User: The target is a DNA-binding response regulator from Bacillaceae, possibly just one domain of it, and the binder is a 91-residue minibinder.

Target sequence: MGKRILVAEDEVRISHLLKMYLERETYTVELVADGELALKKALSESFDLIILDILMPGRDGFSVLEEVRKTKTTPVIMLSAKGESQDLKRGEELGANEYILKPFSPRDVVTKINALLS

Starting design: HKKSIKQKFDIITMLMVKYFKKNPEKLNEEVGDAFDEAFTALIDDNASPKKKLKATKKLIKVLKKHSKDKEGKKFVKALEKIVKKIEKLLQ

Predicted complex (target, then binder):
């Protein structure tokens, strides 16, 4: 059985692309497009890695990460449109494992995920 | 219209994702390099329309070289049609 990844991203172009590339690596991928559903699934289901956009409808990615980290150590990659130092620092303080800036190379994202799950 | 051009690039992006999701074996090394470059440009809101077109045209050229089946040719024609519409709007 392949490892299971939650992708929380409201931009359909990005979420469908990530799913396509990750499924080629034999991962099982679940997509959610809002932060409240992302949190609900992250807490109620078992994932091997979570990809989490900072800006989402409902609950932002930092808030989701903070809640997840109360009970789980699942690897989390944050997606950000800006590489502001305060956002990177906040992600590190909340326990994010990696930070990826948009626009990103899909192959580079897969490489980071493979490394985290190896 | 800048909004119309953006919409056409979004259509191109989703056509690309849909095609390669259905045809993952078509992403060989050369096609994959061109696709990665095109996708990165298309999702970059700061990239110029000309940069997005250049990257899309490069992918089309590589696809014509590698994807000669009926579905691949149909995909290329759909992309070319949209590219021509964008080019007319940029004149």
């Amino acid at each position: 059985m392949g490892k299971r990844i939650l992708v929380a991203e409201d931009e359909v172009r990005i979420s469908h692309l990530l799913k396509m590339y990750l499924e080629r690596e034999t991962y099982t991928v679940e997509l959610v497009a809002d932060g409240e559903l992302a949190l609900k699934k992250a807490l109620s289901e078992s994932f091997d890695l979570i990809i989490l956009d900072i800006l989402m409808p409902g609950r932002d990615g930092f808030s989701v990460l903070e809640e997840v980290r109360k009970t789980k150590t699942t690897p989390v990659i944050m997606l950000s449109a800006k590489g502001e130092s305060q956002d990177l620092k906040r992600g590190e303080e909340l326990g994010a494992n990696e930070y990826i800036l948009k626009p990103f190379s899909p192959r580079d994202v897969v490489t980071k995920i493979n490394a985290l799950l190896s | 219209h800048k909004k119309s051009i953006k919409q056409k690039f979004d259509i191109i992006t989703m056509l690309m994702v849909k095609y390669f999701k259905k045809n993952p074996e078509k992403l060989n090394e050369e096609v994959g390099d061109a696709f990665d470059e095109a996708f990165t440009a298309l999702i970059d809101d700061n990239a110029s329309p000309k940069k997005k077109l250049k990257a899309t045209k490069k992918l089309i050229k590589v696809l014509k070289k590698h994807s000669k089946d009926k579905e691949g040719k149909k995909f290329v024609k759909a992309l070319e049609k949209i590219v021509k519409k964008i080019e007319k709007l940029l004149q």

How does this design sit on the target?

Advisor: It lies against the target with two helices. On binder helix 1, D10 forms a salt bridge with target R13, T13 rests against the same arginine, V17 meets target H16 and L17, and F20 meets target M20. On binder helix 2, F35 and F39 cover a patch around target L17, while D36 and T40 hydrogen-bond to the target loop running from P103 to S105. Every structure and binding outcome here is computed, and none is measured.

User: What happens with the binder replacement E29Q?

Advisor: Predicted binding is about the same, so the starting design stays. Glutamate and glutamine at this helix 2 position both only graze target R107, which suggests that the charge contributes little.

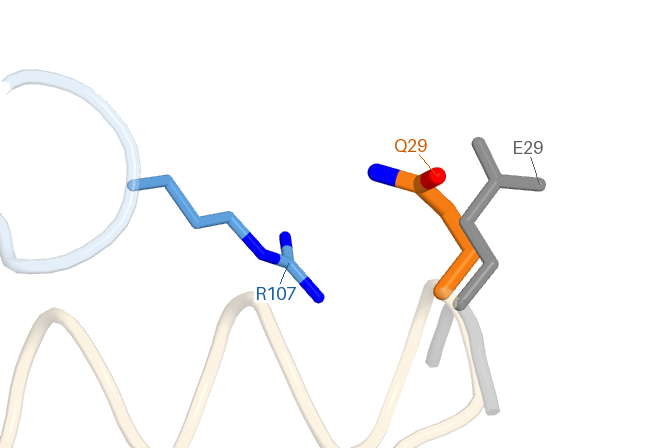
E29Q beside target R107, with the old side chain in gray, the new one in orange and the target residue in blue. Throughout, dashed lines are the polar contacts of just the one model drawn; the text follows the consensus of the predictions, so the two can differ.

User: And G32E?

Advisor: This design outperforms the start in silico, and G32E is carried forward. Glycine, on helix 2, hardly reaches target R107. Glutamate lies against it, hydrogen-bonds to target Y21 and forms a salt bridge with target R24, which loses its contact with binder L27. An acidic side chain plausibly suits a spot flanked by arginines, and glutamate also favors a helix more than glycine does.

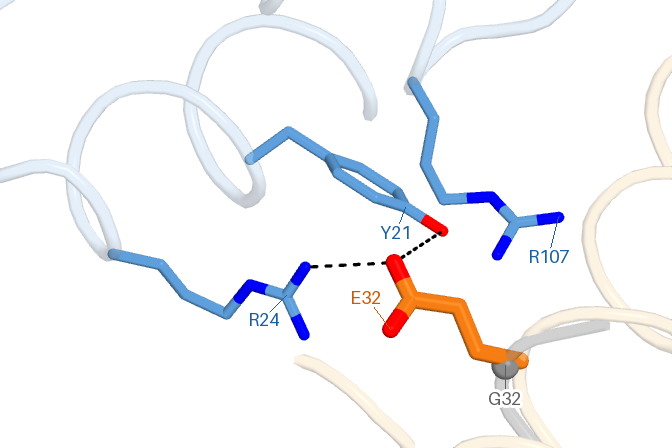
G32E with target Y21, R24 and R107.

User: What does T13N do?

Advisor: Predicted binding is much weaker than for the best design so far, so threonine stays. Both residues touch target R13 from helix 1, but with asparagine, binder M14 loses its contact with that arginine and binder E32 loses its hydrogen bond to target Y21. The more polar side chain may fit this surface poorly.

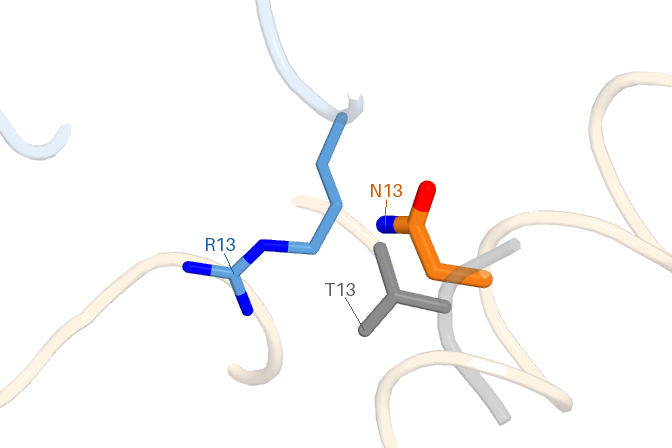
T13N with target R13.

User: How about L42K?

Advisor: It is predicted to weaken binding greatly and is dropped. The backbone at this helix 2 position still hydrogen-bonds to target R13, but contacts shift elsewhere: binder V17 gains target M20, for example, while binder E32 loses its bond to target Y21. Leucine's shape and nonpolar character may help seat the helices.

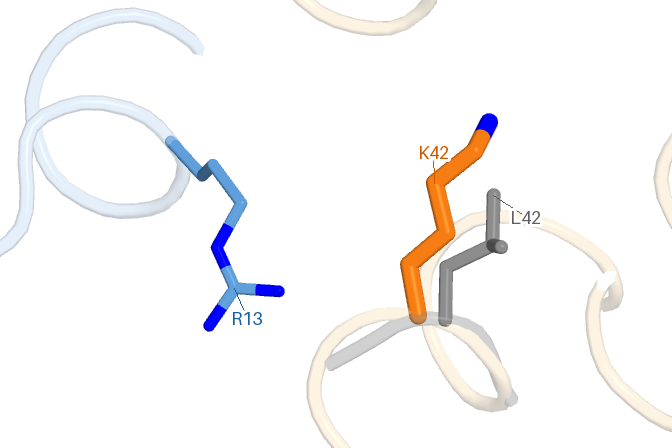
L42K with target R13.

User: What about T13F?

Advisor: Predicted binding is stronger, making this the best design so far. Threonine touches only target R13, whereas phenylalanine also reaches target L17. Further along helix 1, binder V17 gains target M20, and binder F20 gains target Y21 and R24. Binder D10 loses its salt bridge to target R13, though binder K6 no longer holds a like charge near that arginine. Broader nonpolar contact seems to outweigh the lost bridge.

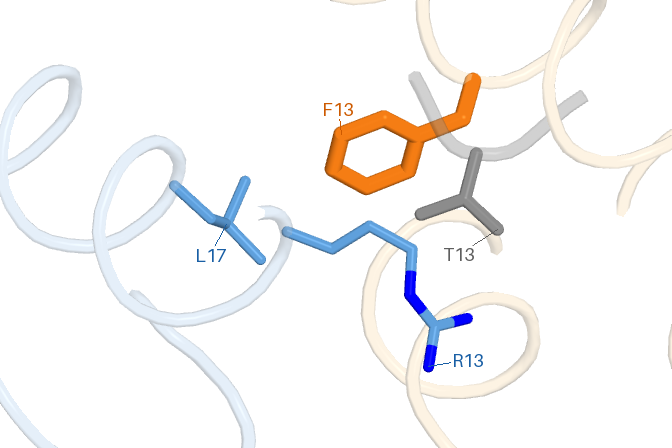
T13F with target R13 and L17.

User: How do F20K and D44L fare together?

Advisor: The pair underperforms by a wide margin in silico, and neither is kept. Binder F20 lies against target M20, Y21 and R24; lysine retains only the methionine contact and brings a positive charge near the arginine. In the binder loop, residue 44 touches target P103 either way. Lost packing and repulsion at position 20 are a plausible cause, but the two replacements are not tested separately.

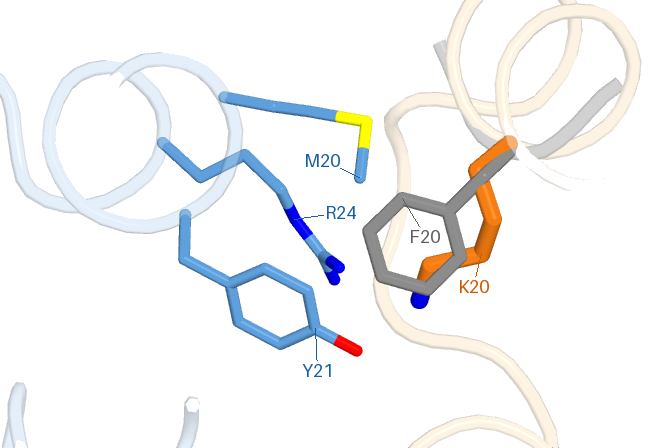
F20K with target M20, Y21 and R24.

User: And F13D?

Advisor: Predicted binding is far weaker, so phenylalanine stays. Aspartate forms a salt bridge with target R13, and binder D10 regains its own. However, position 13 no longer reaches target L17, and binder V17 and F20 lose the contacts that came with T13F. Taken with T13N, this suggests that the site rewards nonpolar bulk over polarity, even with an opposite charge next door.

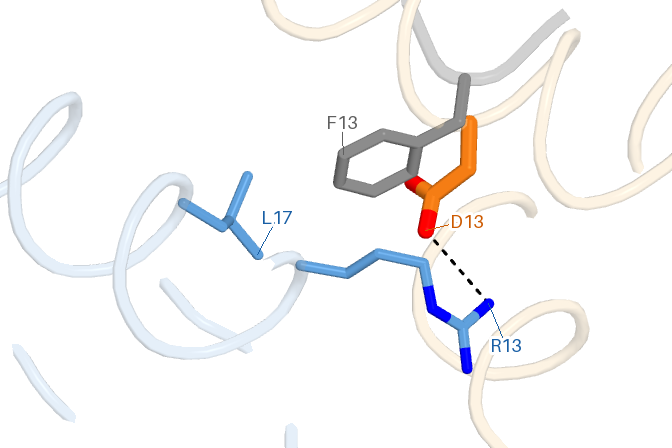
F13D with target R13 and L17.

User: What comes of L42Y?

Advisor: This design heavily underperforms the best design so far in silico and is set aside. Tyrosine keeps the backbone hydrogen bond to target R13 and also leans against that residue, but binder F13 loses target R13 and L17, and binder F20 loses target Y21. As with lysine, replacing this leucine seems to disturb how helix 1 sits.

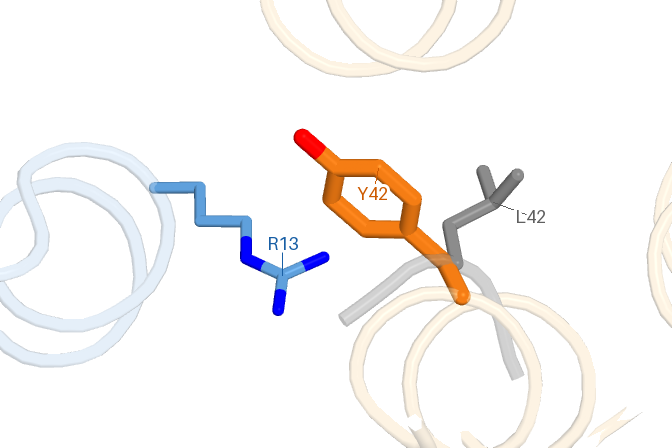
L42Y with target R13.

User: What does P24G do?

Advisor: It is predicted to strengthen binding and is carried forward. In the design it is made from, this proline at the end of helix 1 has no steady target contact. Glycine makes a backbone hydrogen bond to target R24, and binder E32 gains contact with target R107. Removing proline's rigid ring may let the backbone settle more comfortably.

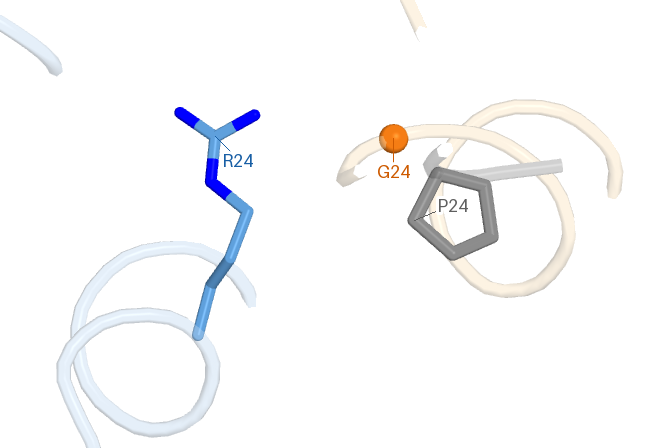
P24G with target R24.

User: What about V17L with F20L?

Advisor: Together they give stronger predicted binding and become part of the best design so far. On helix 1, binder L17 keeps valine's contact with target M20 and adds the target's own L17. Binder L20 holds target M20 and Y21 but gives up R24. Elsewhere, binder F39 gains target P106, while binder E32 and I43 lose contact with target R107 and I14, respectively. The leucines may fit the nonpolar patch better, though neither can be credited alone.

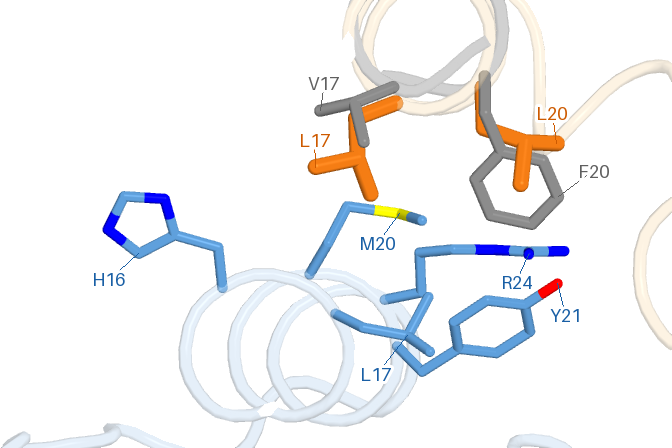
V17L and F20L with target H16, L17, M20, Y21 and R24.

User: And T40V?

Advisor: Predicted binding is essentially unchanged, and threonine stays. From helix 2, it touches target F104 and hydrogen-bonds to its backbone. Valine has no hydroxyl and instead rests against target P103 and S105, while binder D36 picks up target P106. The new packing may offset the lost bond.

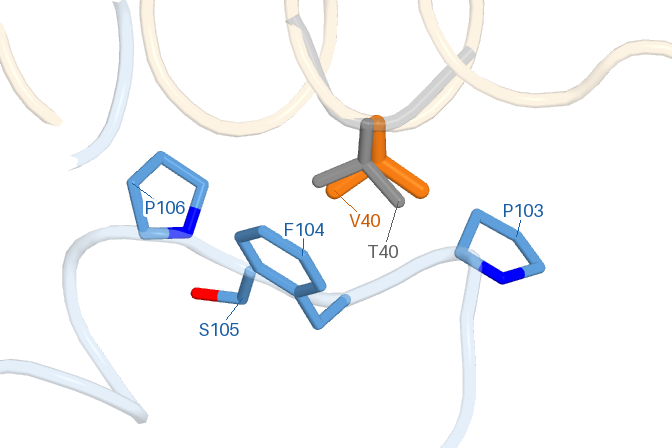
T40V with target P103, F104, S105 and P106.

User: How does G24Y fare?

Advisor: It performs about level with the best design so far in silico, so glycine remains. Tyrosine trades the backbone hydrogen bond to target R24 for contact with target E23 and R24. Since such different residues do equally well, the earlier gain may owe more to removing proline than to that bond.

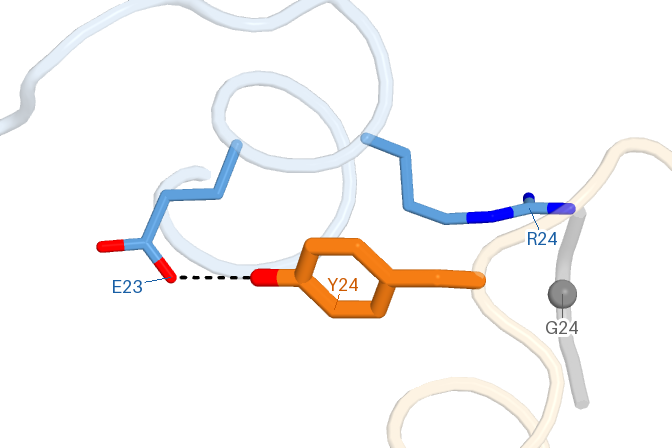
G24Y with target E23 and R24, the old binder laid onto the new pose.

User: What about I43T?

Advisor: It makes little difference to predicted binding and is not kept. Isoleucine, on helix 2, touches target L17, P103 and F104, whereas the smaller threonine touches only target I14. The contacts do not explain why that loss costs so little.

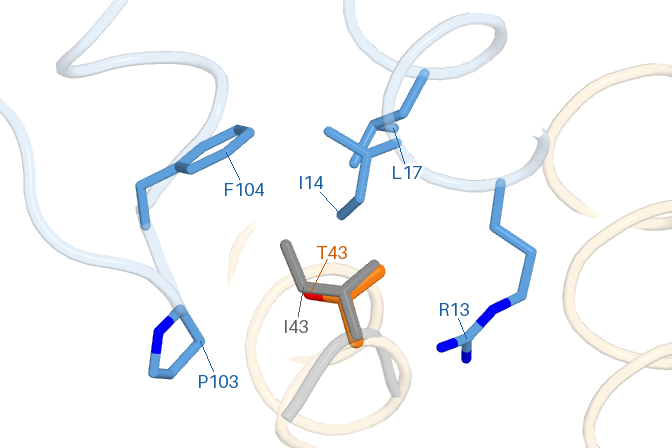
I43T with target R13, I14, L17, P103 and F104.

User: What happens with D36E?

Advisor: Binding is predicted to be much weaker, so aspartate stays. Both residues hydrogen-bond from helix 2 to target S105 and the backbone of target R107. Glutamate adds a salt bridge with that arginine and shifts its packing from target S105 to P106, which binder F39 stops touching. The longer side chain may crowd a snug site, though the contacts alone hardly account for so large a drop.

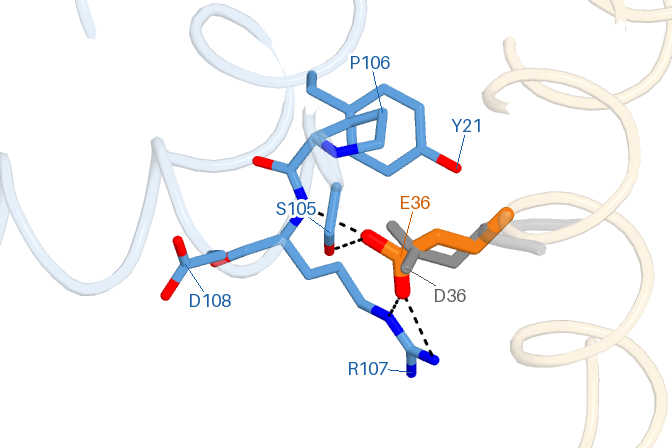
D36E with target Y21, S105, P106, R107 and D108.

User: And F35L?

Advisor: The predictions show no real change in binding, and phenylalanine remains. Although it covers target L17, M20 and Y21 in the starting design, this helix 2 residue only skims target Y21 in the best design so far. Leucine does the same, which may be why the ring is dispensable.

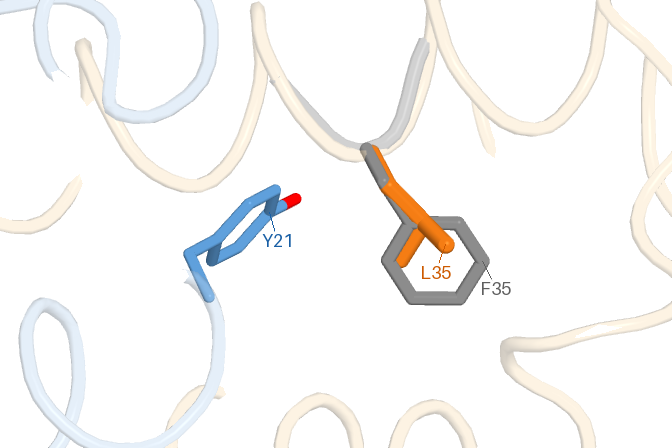
F35L with target Y21.

User: How about G24Y combined with D45E?

Advisor: The pair roughly matches the best design so far in silico, and neither is adopted. Tyrosine loses glycine's backbone hydrogen bond and here only brushes target R24. In the binder loop, D45 has a salt bridge with target R13, whereas E45 sits near the like charge of target E11. Both changes look unfavorable, so the contacts leave this outcome unexplained.

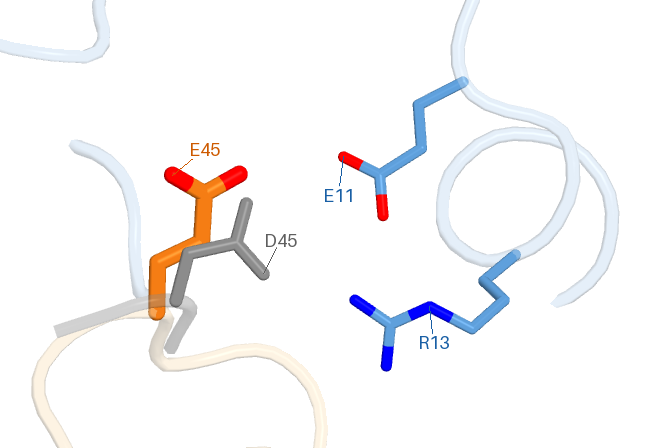
D45E with target E11 and R13.

User: What does E29W do?

Advisor: Predicted binding holds about steady, so glutamate stays. By now binder E29 forms a salt bridge with target R107, which tryptophan scarcely reaches. As with E29Q, the charge seems to matter little, perhaps because a bridge exposed to water is worth little.

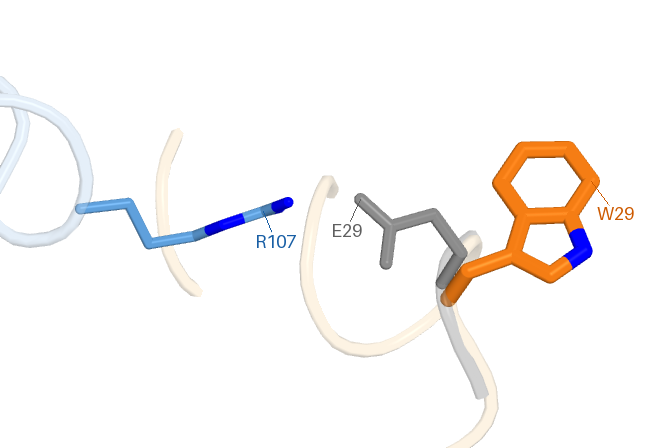
E29W with target R107.

User: Which design is best overall?

Advisor: It is the one carrying T13F, V17L, F20L, P24G and G32E. Its predicted binding is far stronger than that of the start, and its interface is modelled with confidence.

Final design: HKKSIKQKFDIIFMLMLKYLKKNGEKLNEEVEDAFDEAFTALIDDNASPKKKLKATKKLIKVLKKHSKDKEGKKFVKALEKIVKKIEKLLQ

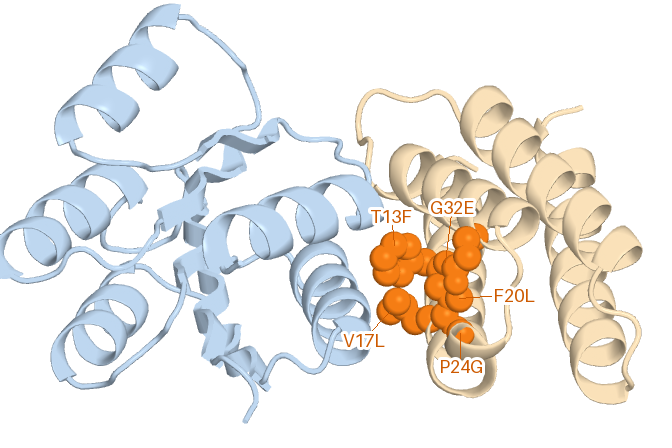
The whole final complex, with the target in pale blue, the binder in pale orange and the side chains that differ from the start as orange spheres.

User: What does this target want from a binder?

Advisor: The predictions favor a nonpolar face on helix 1 against target L17, M20 and Y21 and alongside target R13. That means phenylalanine at binder position 13 and leucines at 17 and 20, the leucines being supported only as a pair. Binder F39 covers the same patch from helix 2, though no replacement tests it.

Around that patch, they favor well-placed acidic residues: glutamate at binder position 32, facing target R24, and the short aspartate at 36, bonding to target S105 and the backbone of R107. Binder position 42 does best with leucine among the residues tried, and 24 does better with glycine than proline, with tyrosine about level with glycine. Binder positions 29, 35, 40 and 43 each tolerate the replacements tried.

On the binder, the predictions argue against asparagine or aspartate at 13, lysine or tyrosine at 42, glutamate at 36, and F20K combined with D44L. Although the site is ringed by arginines, they do not favor adding a salt bridge at the expense of nonpolar fit.